A helical minibinder against a bacterial DUF3791 domain-containing protein

A histidine on a helical face of the target, a bacterial DUF3791 domain-containing protein, was the most distinctive residue of the site, with a ring suited to both hydrogen bonding and packing. The binder was a 92-residue miniprotein. All structures and binding outcomes here were predicted by computation, and none was measured in an assay.

Target sequence: MEADKTLLHMKFSRVVARFAEQQKIPAEKALEFFYHSETYRELNEGIADLHCRSDQYIVDELKAEYLDLNG

Starting binder sequence: SKEDVLEILDDLYDLVKKNKEFDEDLSEKIISALSKIIKLAKNLSPETAKSVSSLASALEKKVKKYKFSDNSKSFKLQLRVFIIIKKKEVEQ

A model of the two together, with the target as the first chain:
């Protein structure tokens, strides 16, 4: 089943906003990281029904990717 | 249609220029209008897409300037991010 782009983009906005708040980084930087993340690619492509998971689940995936960059 | 996009652009332009405050009702109207414009704009000229992108930038800046309550700070951030996402979609 194809996800509606509006609902998907609203989920993106919720996820990025919460990620930015929890990491204490500016919204612009959080969005830039998100768009280059594997989490975004999987969400955007509908892989493994990731878009059906809770907002915090997705934020946790982003945090894991973010920590990997910090080494 | 082209006529629908022009009407929505006029409405959004008025919203950006005339409103003194952002509240939840206005924010929902902006979200709905941007989403509708993006769906229609994919089949429009590059010049119309640029106009939509410029309007999205103006909207984001206006939202950024308004003070939201502490309980609404997350909503302010969500709205700003949503506008930026839609701006990027138009630019693709």
């Amino acid at each position: 089943m194809e996800a509606d782009k509006t609902l998907l983009h609203m989920k993106f906005s919720r996820v990025v906003a919460r990620f930015a708040e929890q990491q204490k980084i500016p919204a612009e930087k959080a969005l830039e990281f998100f768009y280059h993340s594997e989490t975004y690619r999987e969400l955007n492509e509908g892989i493994a029904d990731l878009h059906c998971r809770s907002d915090q689940y997705i934020v946790d995936e982003l945090k894991a990717e973010y920590l990997d960059l910090n080494g | 249609s082209k006529e629908d996009v022009l009407e929505i652009l006029d409405d959004l332009y008025d919203l950006v220029k005339k409103n003194k405050e952002f509240d939840e009702d206005l924010s929902e109207k902006i979200i709905s209008a941007l989403s509708k414009i993006i769906k229609l704009a994919k089949n429009l000229s590059p010049e119309t897409a640029k106009s939509v992108s410029s309007l999205a930038s103006a909207l984001e800046k206006k939202v950024k300037k308004y003070k939201f309550s502490d309980n609404s700070k997350s909503f302010k951030l969500q709205l700003r991010v949503f506008i930026i996402i839609k701006k990027k979609e138009v630019e693709q």

The starting binder used mainly its fourth helix. Its F82, I85, K86 and E89 surrounded that histidine, target H9, while L77, V81 and I84 covered a largely nonpolar stretch running from target S13 to L31. Binder R80 formed a salt bridge with target E28, which also lay near the like charge of binder E60. In each round, a script mutated the best design so far, called the incumbent, and the variant was compared with it. Mutated positions always belong to the binder.

Round 1. Two mutations were made in helix 4: K to R at position 88 and E to L at position 89. K88 had rested against target Y35, and E89 had both contacted and hydrogen-bonded to target H9. Grafting the pair onto the incumbent loosened its predicted grip, and the starting design was kept. No reliable bound arrangement emerged. Leucine cannot supply the glutamate's hydrogen bond, a plausible cost, but the two mutations were not tested separately here.

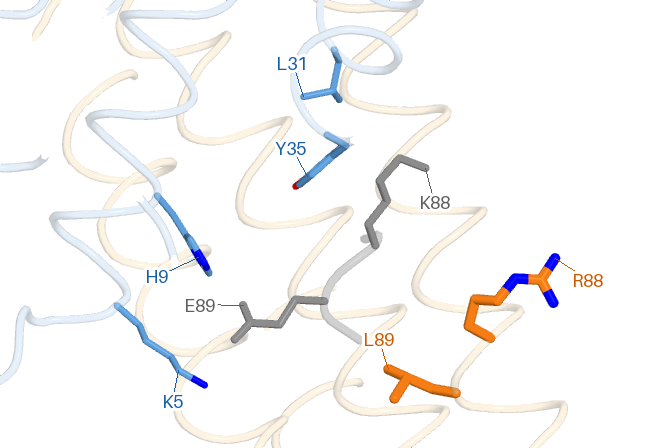
K to R at position 88 and E to L at position 89, overlaid on the earlier pose near target K5, H9, L31 and Y35, with old side chains gray, new ones orange and target residues blue. Here and below, any dashes link polar atoms that lie close in one sampled model; the text follows the consensus of the predictions, so the two can differ.

Round 2. The mutation was Q to Y at position 78, where the helix 4 glutamine had lain against target R14. Carrying it, the binder was predicted to attach less firmly, and the incumbent stayed. The variant could not be placed on the target with confidence, so no contacts were available to explain the decline.

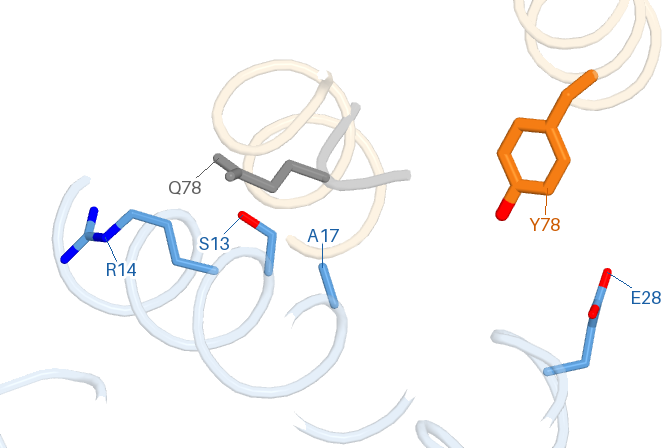
Q to Y at position 78, overlaid on the earlier pose near target S13, R14, A17 and E28.

Round 3. S was changed to G at position 74, a helix 4 residue that had only grazed target E21. The predicted effect on binding was roughly neutral, and the mutation was not retained. Glycine remained at the fringe of E21. Elsewhere, binder Y13 gained a hydrogen bond to target E28, binder E60 no longer lay close to that residue, and binder K86 stopped packing against target H9. The serine side chain apparently contributed little.

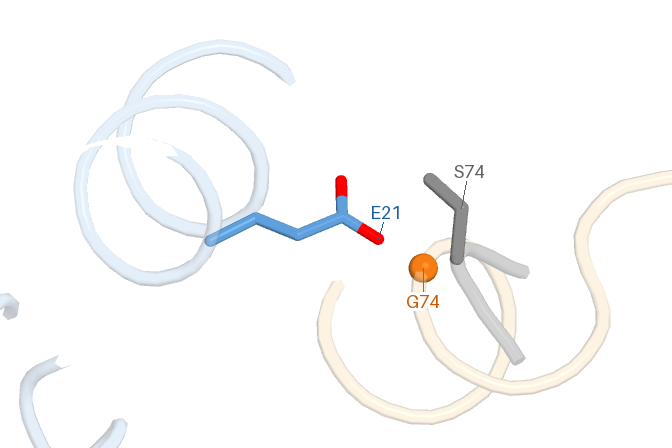
S to G at position 74, beside target E21.

Round 4. K to Y at position 64, in helix 3, was combined with S to H at position 74. The lysine had made marginal contact with target E28, and the serine with target E21. Predicted affinity stayed about as it was, so the incumbent stood. Y64 found no lasting partner, whereas H74 lay against target A17 and E21 and hydrogen-bonded to the latter. Binder Y13 again bonded to target E28, binder K50 formed a salt bridge with target E2, and the like-charge approach of binder E60 disappeared. These favorable-looking changes brought no clear net benefit.

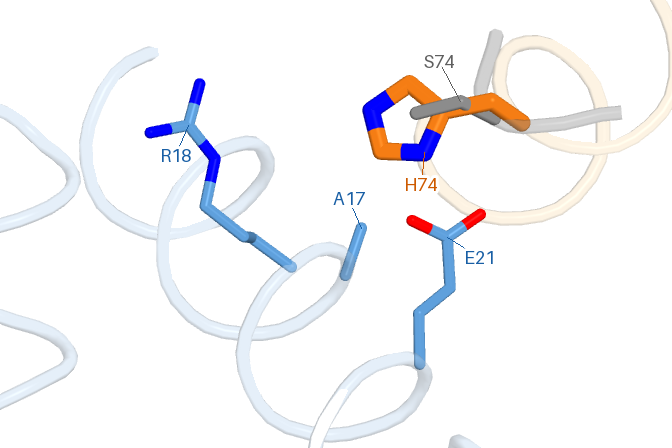
S to H at position 74, with target A17, R18 and E21.

Round 5. The mutations were K to V at position 73 and L to F at position 77, both in helix 4. K73 had no persistent target contact, but L77 had covered target A17, E21 and A27. Together they weakened the binder's modelled hold and were discarded. No dependable pose was obtained. Position 77 was the likelier cause because it sat in the interface, although this round alone could not establish that.

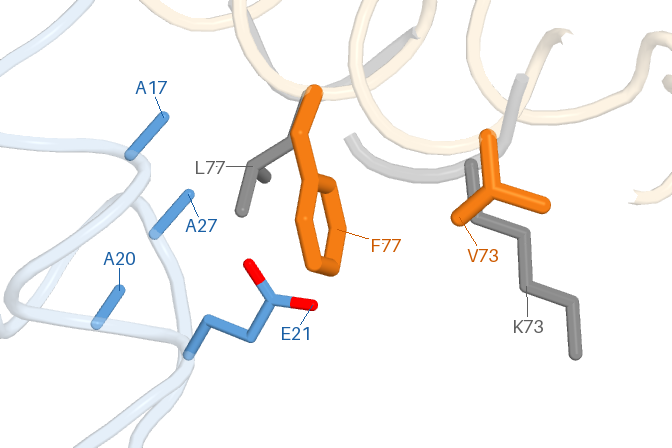
L to F at position 77 and K to V at position 73, with target A17, A20, E21 and A27.

Round 6. F to V at position 82 was paired with K to Q at position 88. The phenylalanine had spanned target H9, M10 and S13, and the lysine had leaned on target Y35. The resulting binder was expected to attach less firmly, leaving the incumbent in place. Its position on the target was uncertain. Valine offers much less surface than an aromatic ring, and glutamine is shorter than lysine and uncharged, so either mutation could have been responsible.

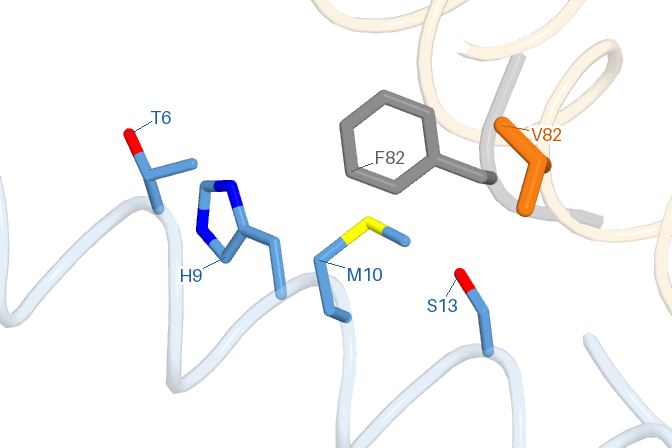
F to V at position 82, with target T6, H9, M10 and S13.

Round 7. L to F at position 77 was tested alone, replacing the leucine that had lain over target A17, E21 and A27. The computed effect on binding was negative, and the leucine was kept. Again no trustworthy pose was found. This mutation was thus sufficient for a decline without the change at position 73. A rigid ring may have been too bulky where the binder's helix passed close to the target's small alanines.

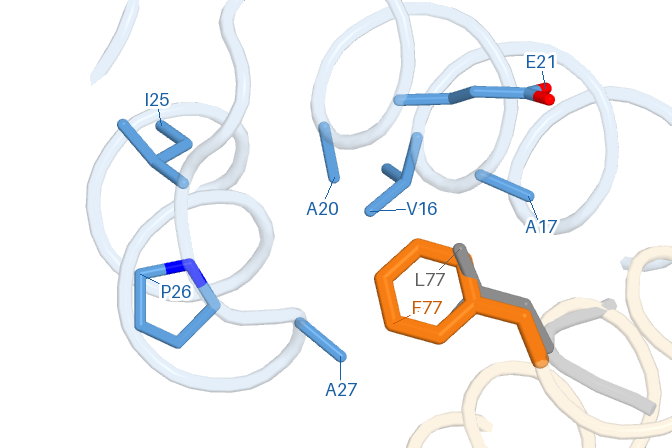
L to F at position 77, with target V16, A17, A20, E21, I25, P26 and A27.

Round 8. E was changed to F at position 89, where the glutamate had touched and hydrogen-bonded to target H9. The mutation weakened predicted affinity and was dropped. The bound arrangement was again unresolved. Both variants with a nonpolar residue here had fared worse, suggesting that this edge of the starting interface preferred a polar partner for the histidine.

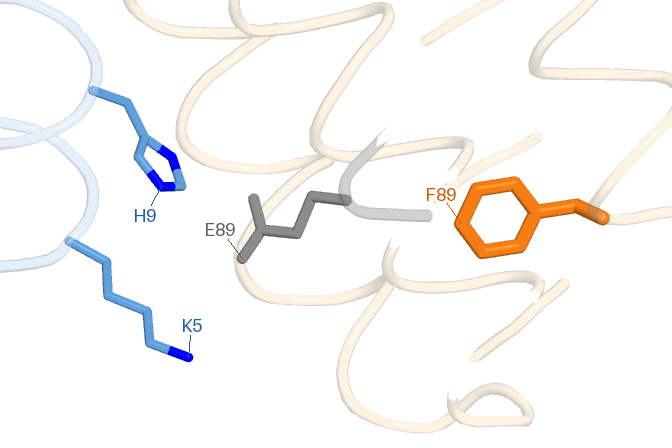
E to F at position 89, overlaid on the earlier pose near target K5 and H9.

Round 9. The mutation was I to L at position 84, where the helix 4 isoleucine had contacted target L31. Introducing it improved the binder's predicted grip, and the variant became the incumbent. L84 kept the L31 contact and also reached target E28. Binder Y13 hydrogen-bonded to E28, while binder K50 and V81 gained packing against target E2 and A17, respectively. Binder R80 lost its salt bridge to E28, but the like charge of binder E60 was also no longer nearby. Leucine branches farther from the backbone than isoleucine and favors helices more, which may have let the two surfaces fit together better.

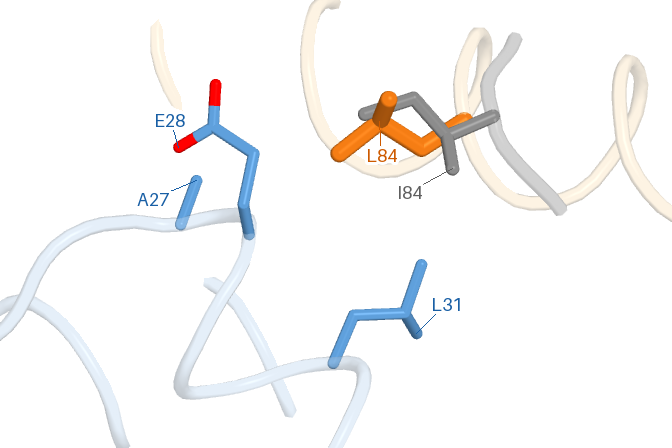
I to L at position 84, with target A27, E28 and L31.

Round 10. S was changed to A at position 74, where the serine still only brushed target E21. With this mutation, the binder was predicted to attach about as firmly as before, and it was not adopted. Alanine made no sustained contact, and a salt bridge between binder E89 and target K5 was lost. Glycine, histidine and alanine had now all been tolerated, consistent with a peripheral position.

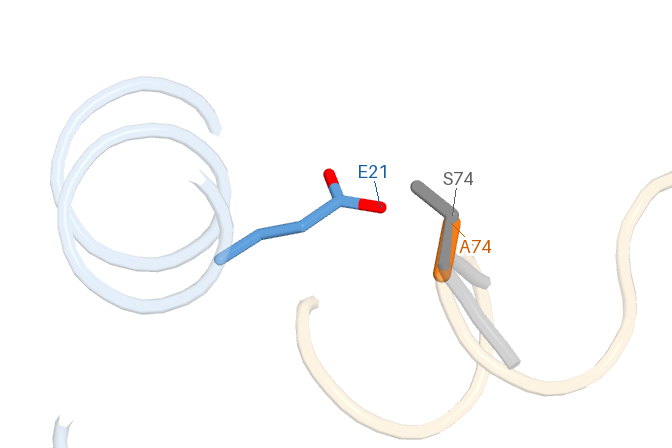
S to A at position 74, beside target E21.

Round 11. Q to Y at position 78 was repeated, now on the incumbent containing L84, in which the glutamine still lay against target R14. The modelled effect was approximately neutral, and glutamine was retained. Tyrosine contacted both target S13 and R14. Binder L84 gained contact with target A27, while binder K86 lost its packing on target H9. The contrast with round 2 suggested that the better-seated binder could accommodate the ring, although it gained nothing clear from it.

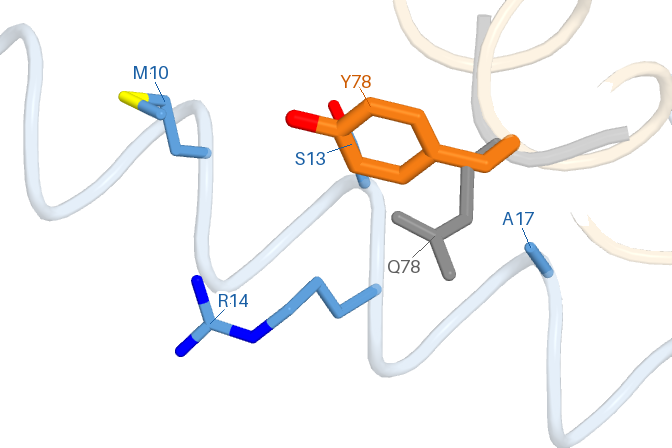
Q to Y at position 78, with target M10, S13, R14 and A17.

Round 12. L was changed to M at position 77, where the leucine now touched target A17 and E21. Predicted affinity was essentially unchanged, and the incumbent remained. Methionine kept A17 and exchanged E21 for target A27. A flexible nonpolar chain probably suited this spot better than the phenylalanine ring had, although the two were tested in different backgrounds.

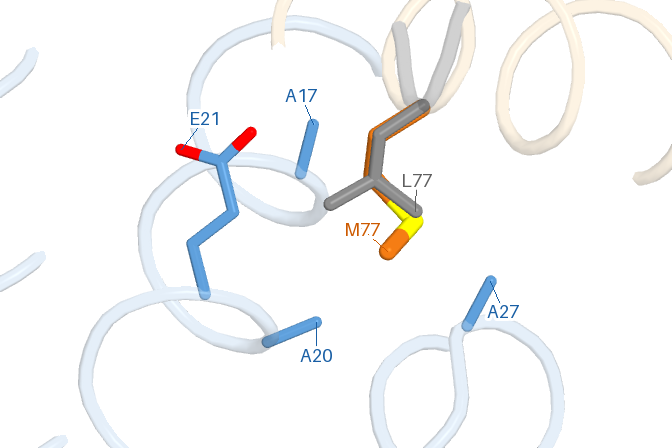
L to M at position 77, with target A17, A20, E21 and A27.

Round 13. I to F at position 85 was combined with K to R at position 86. I85 had nestled among target H9, F12, S13 and L31, and K86 had touched and hydrogen-bonded to target H9. The pair greatly loosened the predicted grip and was rejected. F85 kept F12 and L31 but left H9 and S13 for target F34, Y35 and Y40. R86 preserved the hydrogen bond. Binder K88 gained contact with target L31 and a salt bridge to target E32, while binder K50 lost target E2. The larger ring may have fitted the central pocket poorly despite its new neighbors, but its effect was not isolated from that of the arginine.

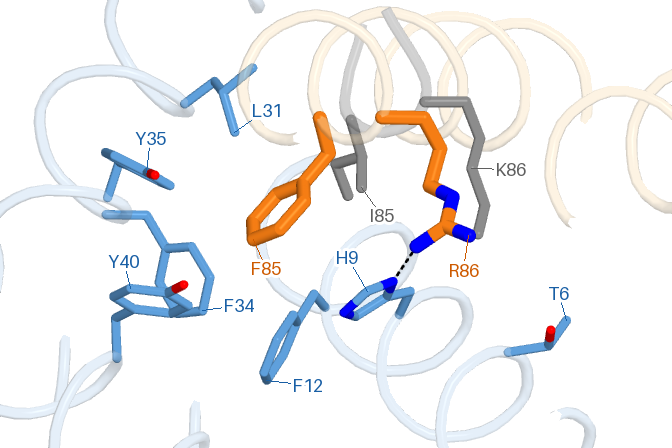
I to F at position 85 and K to R at position 86, with target T6, H9, F12, L31, F34, Y35 and Y40.

Round 14. The mutations were K to V at position 62, in helix 3, and K to R at position 88. K62 had lacked a regular target contact, and K88 had rested on target Y35. Carrying both, the binder was predicted to attach more firmly, and it became the incumbent. V62 met target M10, and R88 stayed against Y35. Binder K65 also reached M10 and binder Q78 reached target S13, while binder K50 and K86 lost packing on target E2 and H9, respectively. Valine suits a nonpolar methionine, and arginine's flat charged group can lie over an aromatic ring, so either could have helped. The result also pointed toward the leucine as the liability in round 1, though the background had changed.

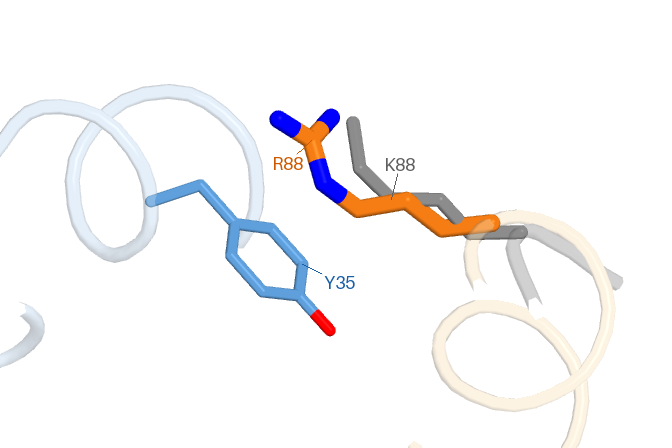
K to R at position 88, beside target Y35.

Round 15. K was changed to R at position 50, a helix 3 residue with no stable target contact in this incumbent. The computed effect on binding was close to neutral, and the lysine stayed. Arginine likewise found no partner, as might be expected of a charge-preserving exchange at the margin of the site.

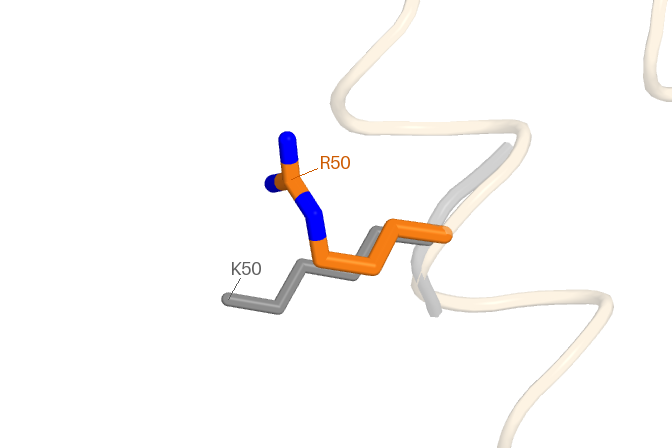
K to R at position 50, with no target residue near enough to be drawn.

Round 16. R was changed to L at position 88, where the arginine had lain against target Y35. Predicted affinity fell sharply, and the incumbent was kept. The binder shifted on the target, placing L88 against target S13 and R14. Binder V62 and K65 lost target M10, and binder S74 lost a hydrogen bond to target E21. Together with round 6, this suggested that a long, positively charged side chain beside Y35 helped hold the helix in register.

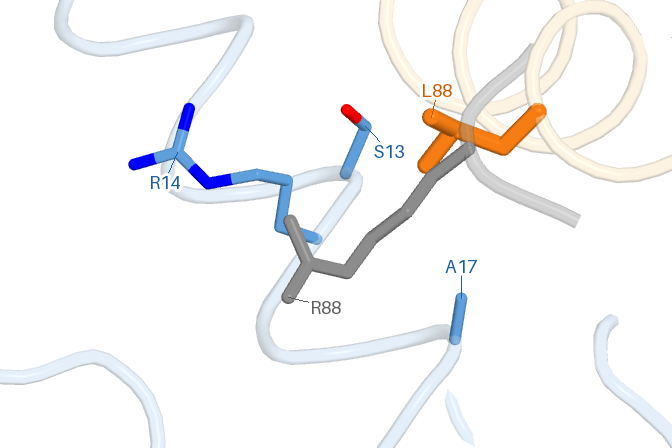
R to L at position 88, with the earlier binder overlaid on the new pose near target S13, R14 and A17.

Round 17. The mutation was K to I at position 86, where the lysine by now made only glancing contact with target H9. Grafting it onto the incumbent greatly improved the predicted grip, and it was carried forward. I86 itself had no consistent target contact. Binder Y13 gained packing on target E28, binder K50 regained target E2, and binder S54 hydrogen-bonded to target T6. Binder V62 and K65 left target M10, and binder F82 left H9. The benefit was probably indirect, perhaps through a reseating of helix 3, but the contacts did not account for its size.

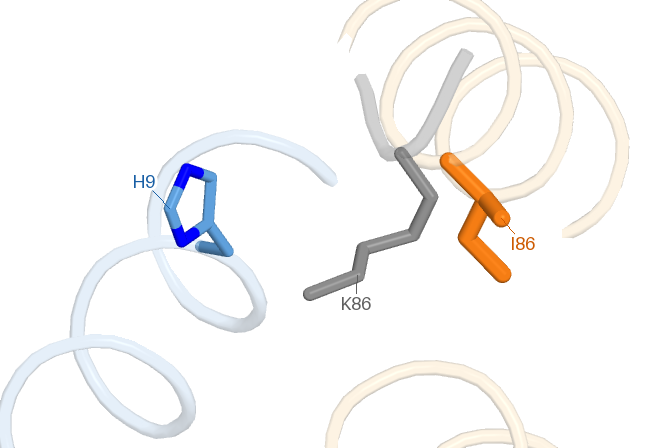
K to I at position 86, beside target H9.

The round 17 variant was the best design overall, with a confidently modelled interface and far better predicted binding than the start. It carried four mutations: K to V at position 62, I to L at position 84, K to I at position 86 and K to R at position 88.

Final binder sequence: SKEDVLEILDDLYDLVKKNKEFDEDLSEKIISALSKIIKLAKNLSPETAKSVSSLASALEKVVKKYKFSDNSKSFKLQLRVFILIIKREVEQ

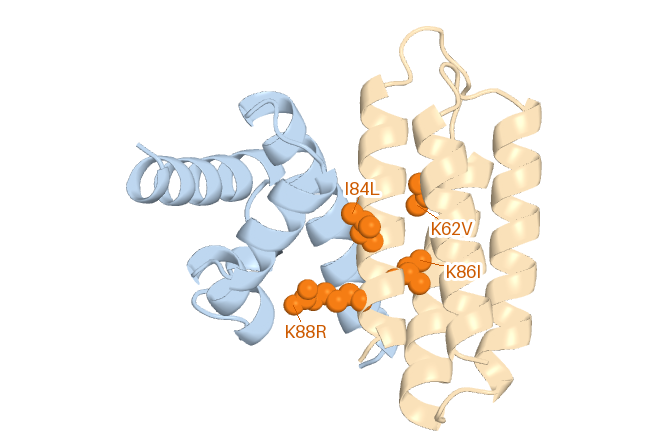
The final complex, with the target pale blue, the binder pale orange and side chains that differ from the start shown as orange spheres.

The predictions favored a binder whose fourth helix laid a closely fitted nonpolar stripe across the target. This comprised leucine or methionine at position 77 over target A17, valine at 81 over target S13, V16 and A17, and phenylalanine at 82 against target M10 and S13. It continued with leucine at 84 against target A27, E28 and L31, and isoleucine at 85 among target H9, F12, S13 and L31. Of these, V81 was never varied, and F82 and I85 were changed only in pairs. The predictions also favored a long cationic residue at 88 beside target Y35, and isoleucine over lysine at 86. Around the rim, binder Y13, S54 and S74 hydrogen-bonded to target E28, T6 and E21, respectively, and binder L55 covered target T6 and H9, although position 74 tolerated several substitutes. The changes to avoid were phenylalanine at 77, leucine at 88, nonpolar replacements for E89 (tested only in the starting design) and probably phenylalanine at 85. Overall, the modelled site rewarded side chains that fitted its shape more than those that simply added bulk or contacts.